# Stepwise redesign of a minibinder against nitrogen regulatory protein P-II

P-II is a small signalling protein that helps regulate nitrogen metabolism. The site considered here comprised part of its β-sheet, a neighbouring helix and the adjoining loops.

Target sequence: MKLYNVKLLTITCEILAQENIIEILKKHEITGYTTYEVDGNGARGLRGQGLKTEKNVKVEVIMREEKLQDIVEEISRTLFANYAIVLYVSDVGVLRPEKF

Starting minibinder, 74 residues: GPPRNVRLRLDVEARNGGVVTFFLFNPLEAETEEERRAKVERALALLRAMMVEVGASEEEADRVVEEVRRRVLG

The binder's second strand paired with the target strand bearing Leu87 and Val89, while its first helix lay across the sheet near target Thr12 and Val86. All structures and binding outcomes below were predicted by computation, and none was measured. Each variant was made from, and compared with, the parent sequence, meaning the best design up to that point. Replacements always refer to the binder.

## 1. A43I/E53V

In the first helix, Ala43 rested against target Ala84, and Glu53 formed a salt bridge with target Lys58. Taken together, A43I/E53V appeared to disfavor predicted binding. No reliable complex emerged, and the parent sequence was kept. Loss of the charge pair may have contributed, as may the placement of two β-branched residues in a helix.

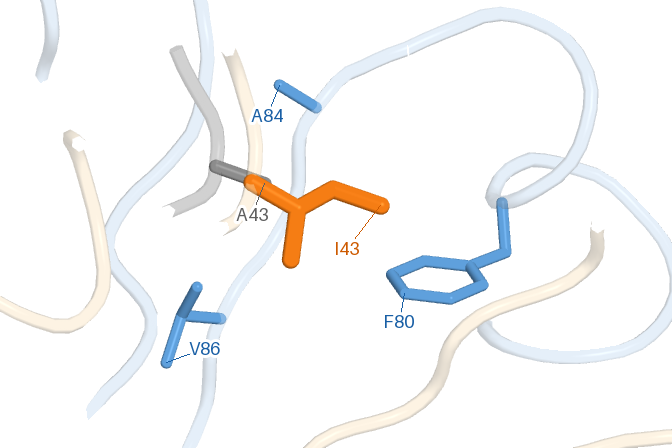
A43I near target Phe80, Ala84 and Val86, with the old side chain gray, the new one orange and target residues blue. These views use one predicted model apiece and draw its polar contacts as dashes; the description keeps to bonds found in a majority of the models.

## 2. F23P/E29V

Phe23, in the second strand, packed against target Leu87 and shared a backbone hydrogen bond with it. Glu29, in the following loop, bonded to the backbone of target Ala81 and touched Asn82. With F23P/E29V, predicted binding suffered, and the binder could not be placed with confidence. Proline lacks an amide hydrogen and probably disturbed strand pairing, although its effect was not separated from that of Val29.

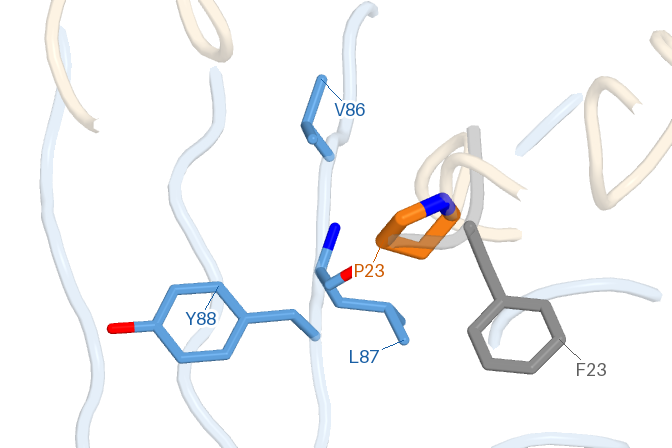
F23P, laid onto the earlier design's pose, with target Val86, Leu87 and Tyr88.

## 3. P3R/E53H

Pro3 lay in a loop without steady target contact, whereas Glu53 paired with target Lys58. In the P3R/E53H variant, modelled recognition of the target was poorer than in the parent sequence, and the binding mode was uncertain. Removal of the negative charge opposite Lys58 again offered a possible explanation, again confounded by a second replacement.

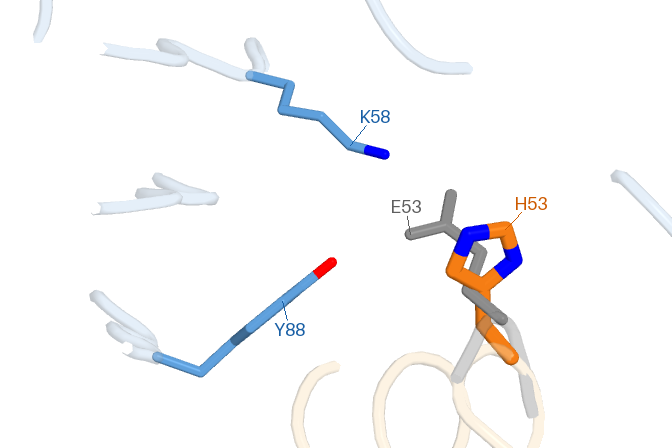
E53H with target Lys58 and Tyr88.

## 4. F25Y/M50H

Phe25 reached from the second strand to target Ser76 and Phe80, and helical Met50 covered target Thr10, Thr12, Val86 and Tyr88. As a pair, F25Y/M50H appeared to weaken predicted binding. No dependable arrangement was found. Both replacements brought polar groups into packed positions, where burial without a hydrogen-bonding partner may have been costly.

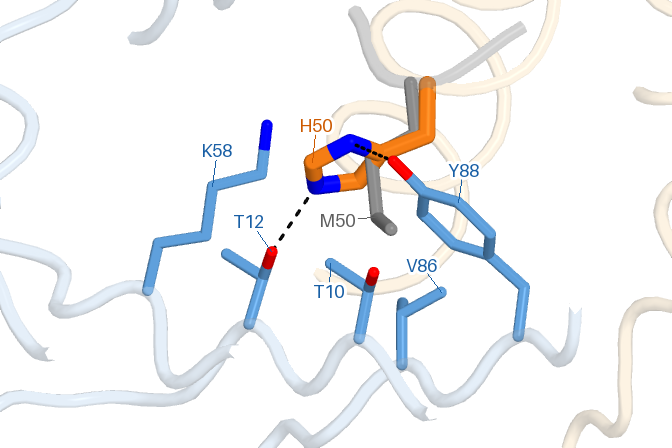
M50H with target Thr10, Thr12, Lys58, Val86 and Tyr88.

## 5. N26A/L46K

Asn26, in the second strand, only grazed target Phe80. Leu46, in the first helix, packed against target Thr12, Cys13, Asn56, Ala84 and Val86. With N26A/L46K, predicted binding improved greatly, and this variant became the parent sequence.

Ala26 settled against target Ala84. Lys46 still touched target Thr12, Asn56 and Ala84 and added a salt bridge to target Glu54. Binder Phe25 gained packing with target Ile75 and Ile85 and a backbone hydrogen bond to Ile85, while binder Thr21, Leu28 and Glu29 lost their backbone bonds to the target. The small alanine may have let the strands approach more closely, and lysine seemed suited to a hydrophobic surface bordered by acidic residues. Neither replacement could be credited alone.

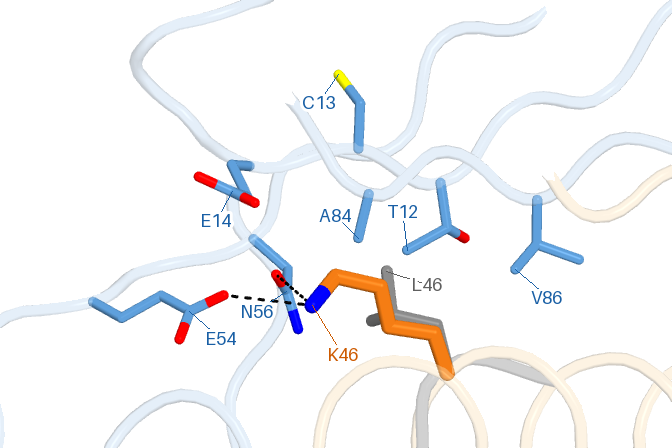
L46K with target Thr12, Cys13, Glu14, Glu54, Asn56, Ala84 and Val86.

## 6. P27S/A43L

Pro27, at the end of the second strand, touched target Ala81, Asn82 and Tyr83, while helical Ala43 now made only marginal contact with target Ala84 and Val86. In the P27S/A43L variant, computed recognition was improved over the parent sequence, and both replacements were carried forward.

Ser27 formed a backbone hydrogen bond with target Phe80 and packed against Phe80 and Ala81, and Leu43 reached target Ala84. Binder Phe25 exchanged target Ile75 and Phe80 for Val72, and Lys46 gained target Cys13. Removing proline plausibly freed the backbone for bonding while leucine filled a gap, though their shares were unresolved.

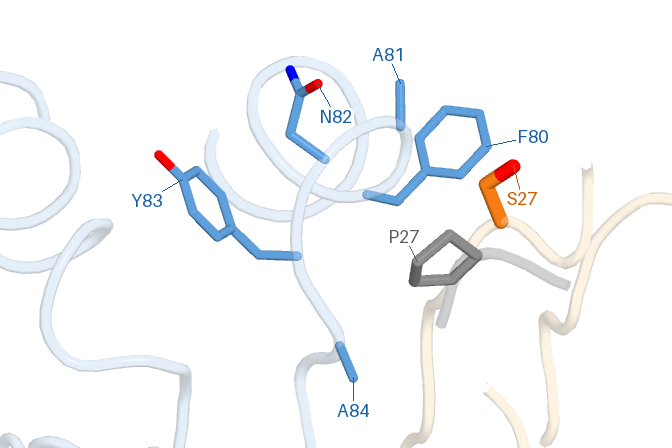
P27S with target Phe80, Ala81, Asn82, Tyr83 and Ala84.

## 7. T21E

Thr21, in the second strand, lightly brushed target Leu87, Tyr88 and Val89. Taken on its own, T21E appeared roughly neutral for predicted binding and was not retained. Glu21 made a backbone hydrogen bond with target Val89, but its side chain found no partner, suggesting that this position mattered little.

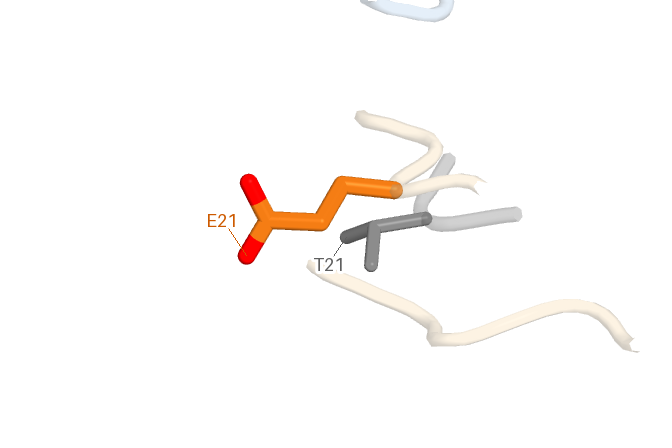
T21E, with no target residue close enough to be drawn.

## 8. F23Q

Phe23 still contacted target Leu87 through both packing and a backbone hydrogen bond. With F23Q, predicted binding improved, giving a new parent sequence.

Gln23 preserved both interactions, and binder Phe25 now also packed against target Leu87. Contacts were lost between binder Leu24 and target Val86, binder Met50 and target Ile11, and binder Glu53 and target Tyr88. The aromatic ring was apparently dispensable, and the slimmer glutamine may have made room for Phe25, but the contacts did not fully explain the gain.

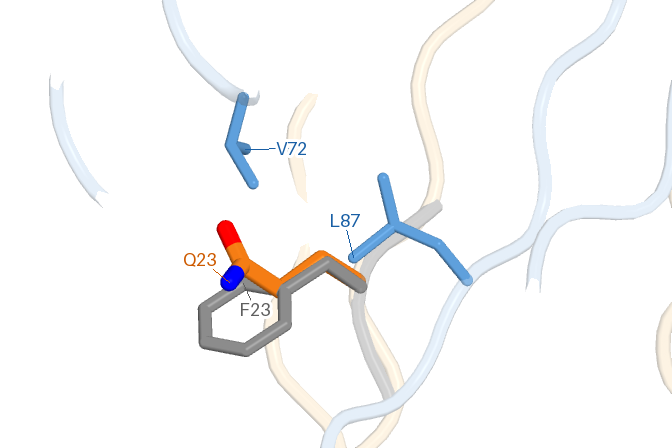
F23Q with target Val72 and Leu87.

## 9. F25H/K46L

Phe25 lay among target Val72, Ser76, Ile85 and Leu87 and bonded to the Ile85 backbone. Lys46 packed against target Thr12, Cys13, Asn56, Ala84 and Val86, with its salt bridge now directed to Glu14. In the F25H/K46L variant, modelled recognition was far poorer than in the parent sequence, and no credible complex was obtained. Histidine probably suited the largely hydrophobic pocket badly, and leucine could not maintain the charge pair.

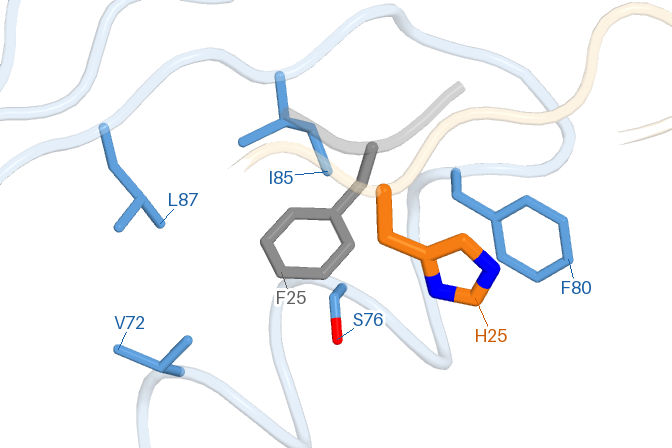
F25H, laid onto the earlier design's pose, with target Val72, Ser76, Phe80, Ile85 and Leu87.

## 10. A49S/V54I

In the first helix, Ala49 had no steady target contact, and Val54 packed against target Tyr88. Taken together, A49S/V54I appeared about neutral for predicted binding, so the parent sequence stood. Ser49 remained unengaged and Ile54 kept the Tyr88 contact, suggesting that either branched hydrophobic residue could serve against this ring.

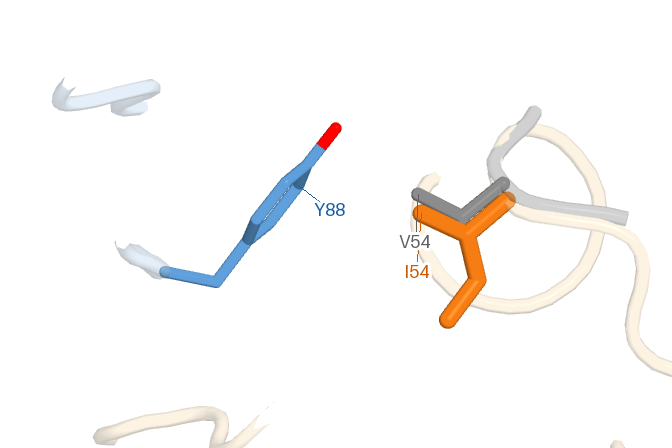
V54I with target Tyr88.

## 11. A26L/E53Q

Ala26 sat against target Ala84, and Glu53 retained its salt bridge to target Lys58. With A26L/E53Q, predicted binding suffered severely, and the binder's position became uncertain. Leucine may have been too bulky for the close approach at position 26, while glutamine kept the shape of glutamate without its charge. Either could have accounted for the loss.

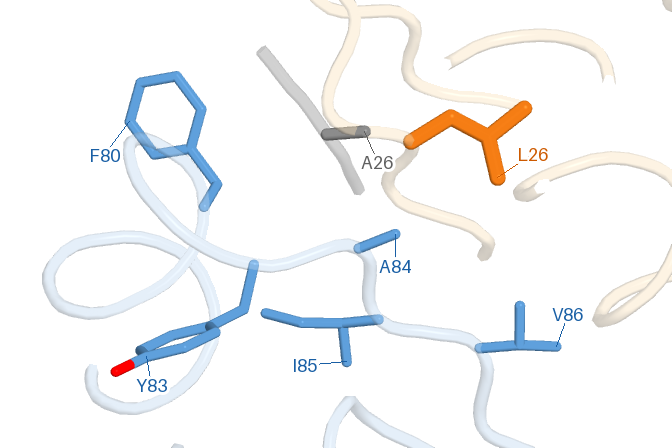
A26L, laid onto the earlier design's pose, with target Phe80, Tyr83, Ala84, Ile85 and Val86.

## 12. K46H/R48K

Lys46 combined packing across the target sheet with a salt bridge to target Glu14, whereas nearby Arg48 had no steady target contact. In the K46H/R48K variant, computed recognition was much poorer than in the parent sequence.

His46 touched target Thr12, Asn56 and Val86 and hydrogen-bonded to Asn56, but lost Cys13, Ala84 and the salt bridge. Lys48 stayed out of the interface. New contacts from binder Arg7 to target Ser76 and binder Met50 to target Ile11 did not compensate. The shorter, mostly neutral histidine was the likelier cause, although it was not tested alone.

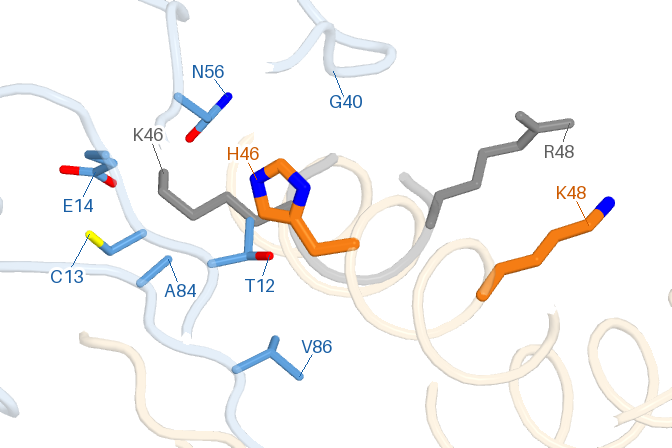
K46H and R48K with target Thr12, Cys13, Glu14, Gly40, Asn56, Ala84 and Val86.

## 13. L47Q

Leu47 packed from the first helix against target Val86. Taken on its own, L47Q appeared to disfavor predicted binding strongly, leaving no trustworthy model of the complex. This single replacement suggested a need for a nonpolar side chain, whether to cover Val86 or to hold the binder's helix against its own sheet.

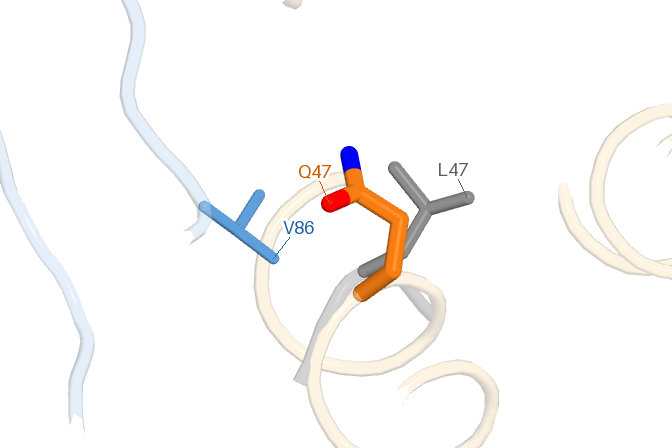
L47Q, laid onto the earlier design's pose, with target Val86.

## 14. L43R/K46L

Leu43 touched target Ala84, and Lys46, a helical turn away, packed beside it while pairing with target Glu14. With L43R/K46L, predicted binding suffered greatly, and no placement was convincing. Moving the positive charge along the helix presumably set it against a nonpolar surface while removing the established salt bridge.

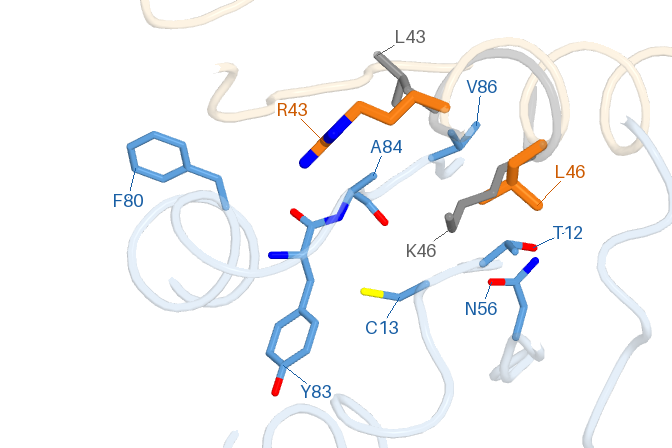
K46L and L43R, laid onto the earlier design's pose, with target Thr12, Cys13, Asn56, Phe80, Tyr83, Ala84 and Val86.

## 15. R48P

Arg48 lay within the first helix and made no steady target contact. In the R48P variant, modelled recognition was far poorer than in the parent sequence.

Pro48 did not engage the target either, but the binder shifted. Gln23 moved its backbone bond and packing from target Leu87 to Val89, Thr21 hydrogen-bonded to target Asp91, and Val20 left target Tyr88. Proline probably distorted the helix, indirectly changing the register of the paired strands.

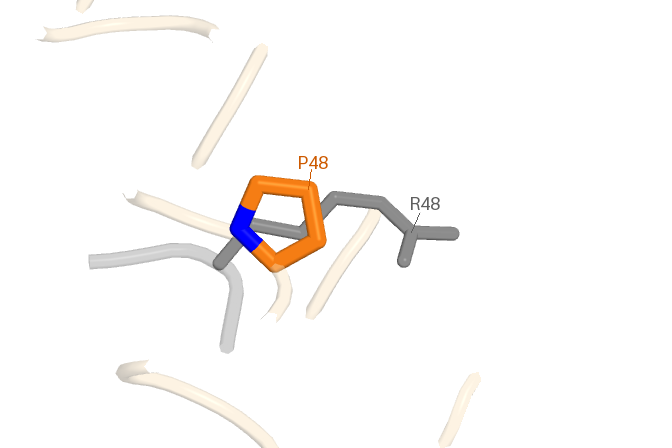
R48P, with the old binder laid onto the new pose and no target residue close enough to be drawn.

## 16. E60V

Glu60, in the second helix, had no steady target contact. Taken on its own, E60V appeared essentially neutral for predicted binding and was not adopted. Val60 likewise made no steady contact, consistent with a position outside the interface.

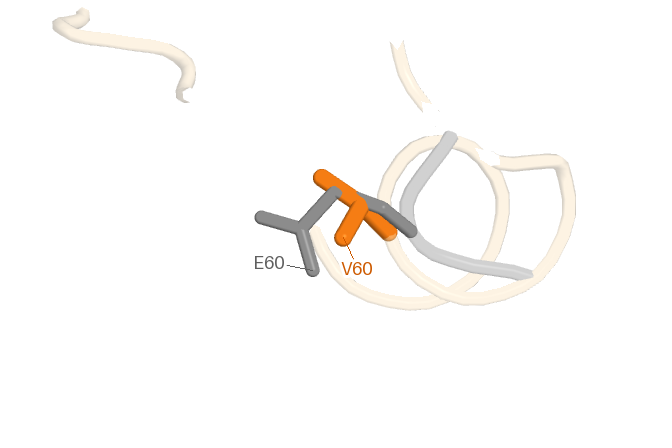
E60V, with no target residue close enough to be drawn.

## The final design and the preferences of the site

The best design was variant 8, carrying F23Q/N26A/P27S/A43L/L46K. Its interface was modelled with confidence, and it was predicted to bind far better than the starting design.

Final sequence: GPPRNVRLRLDVEARNGGVVTFQLFASLEAETEEERRAKVERLLAKLRAMMVEVGASEEEADRVVEEVRRRVLG

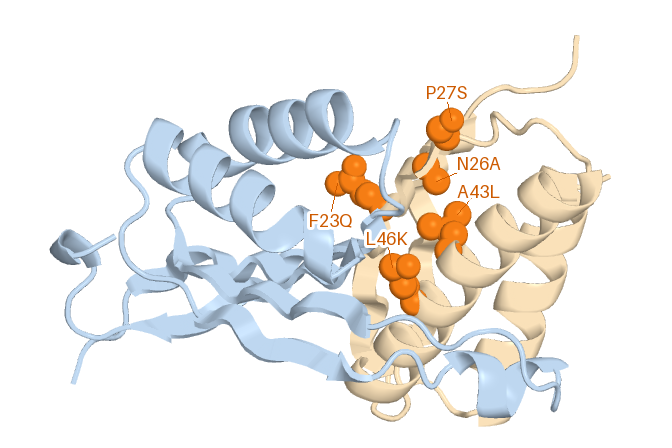
The final complex, with the target pale blue, the binder pale orange and side chains differing from the start shown as orange spheres.

The predictions favored a binder strand anchored by backbone hydrogen bonds from positions 23, 25 and 27 to target Leu87, Ile85 and Phe80. Along it, they favored glutamine over phenylalanine at 23, a hydrophobic ring at 25, a small residue at 26 and serine over proline at 27. Binder Val20 and Phe22 covered target Tyr88.

On the helix, they favored nonpolar residues at 43, 47, 50 and 54, facing target Ala84, Val86 and Tyr88. Charges bordered this patch: binder Lys46 packed across the sheet to reach target Glu14, binder Arg42 paired with target Glu54, and binder Glu53 with target Lys58. Binder positions 21, 49 and 60 tolerated the replacements tried.

The clearest things to avoid, resting on single replacements, were a polar residue at 47 and proline within the first helix. Paired replacements argued less directly against proline at 23, polar rings at 25 or 50, bulk at 26, arginine at 43, and loss of the charge at 46 or 53.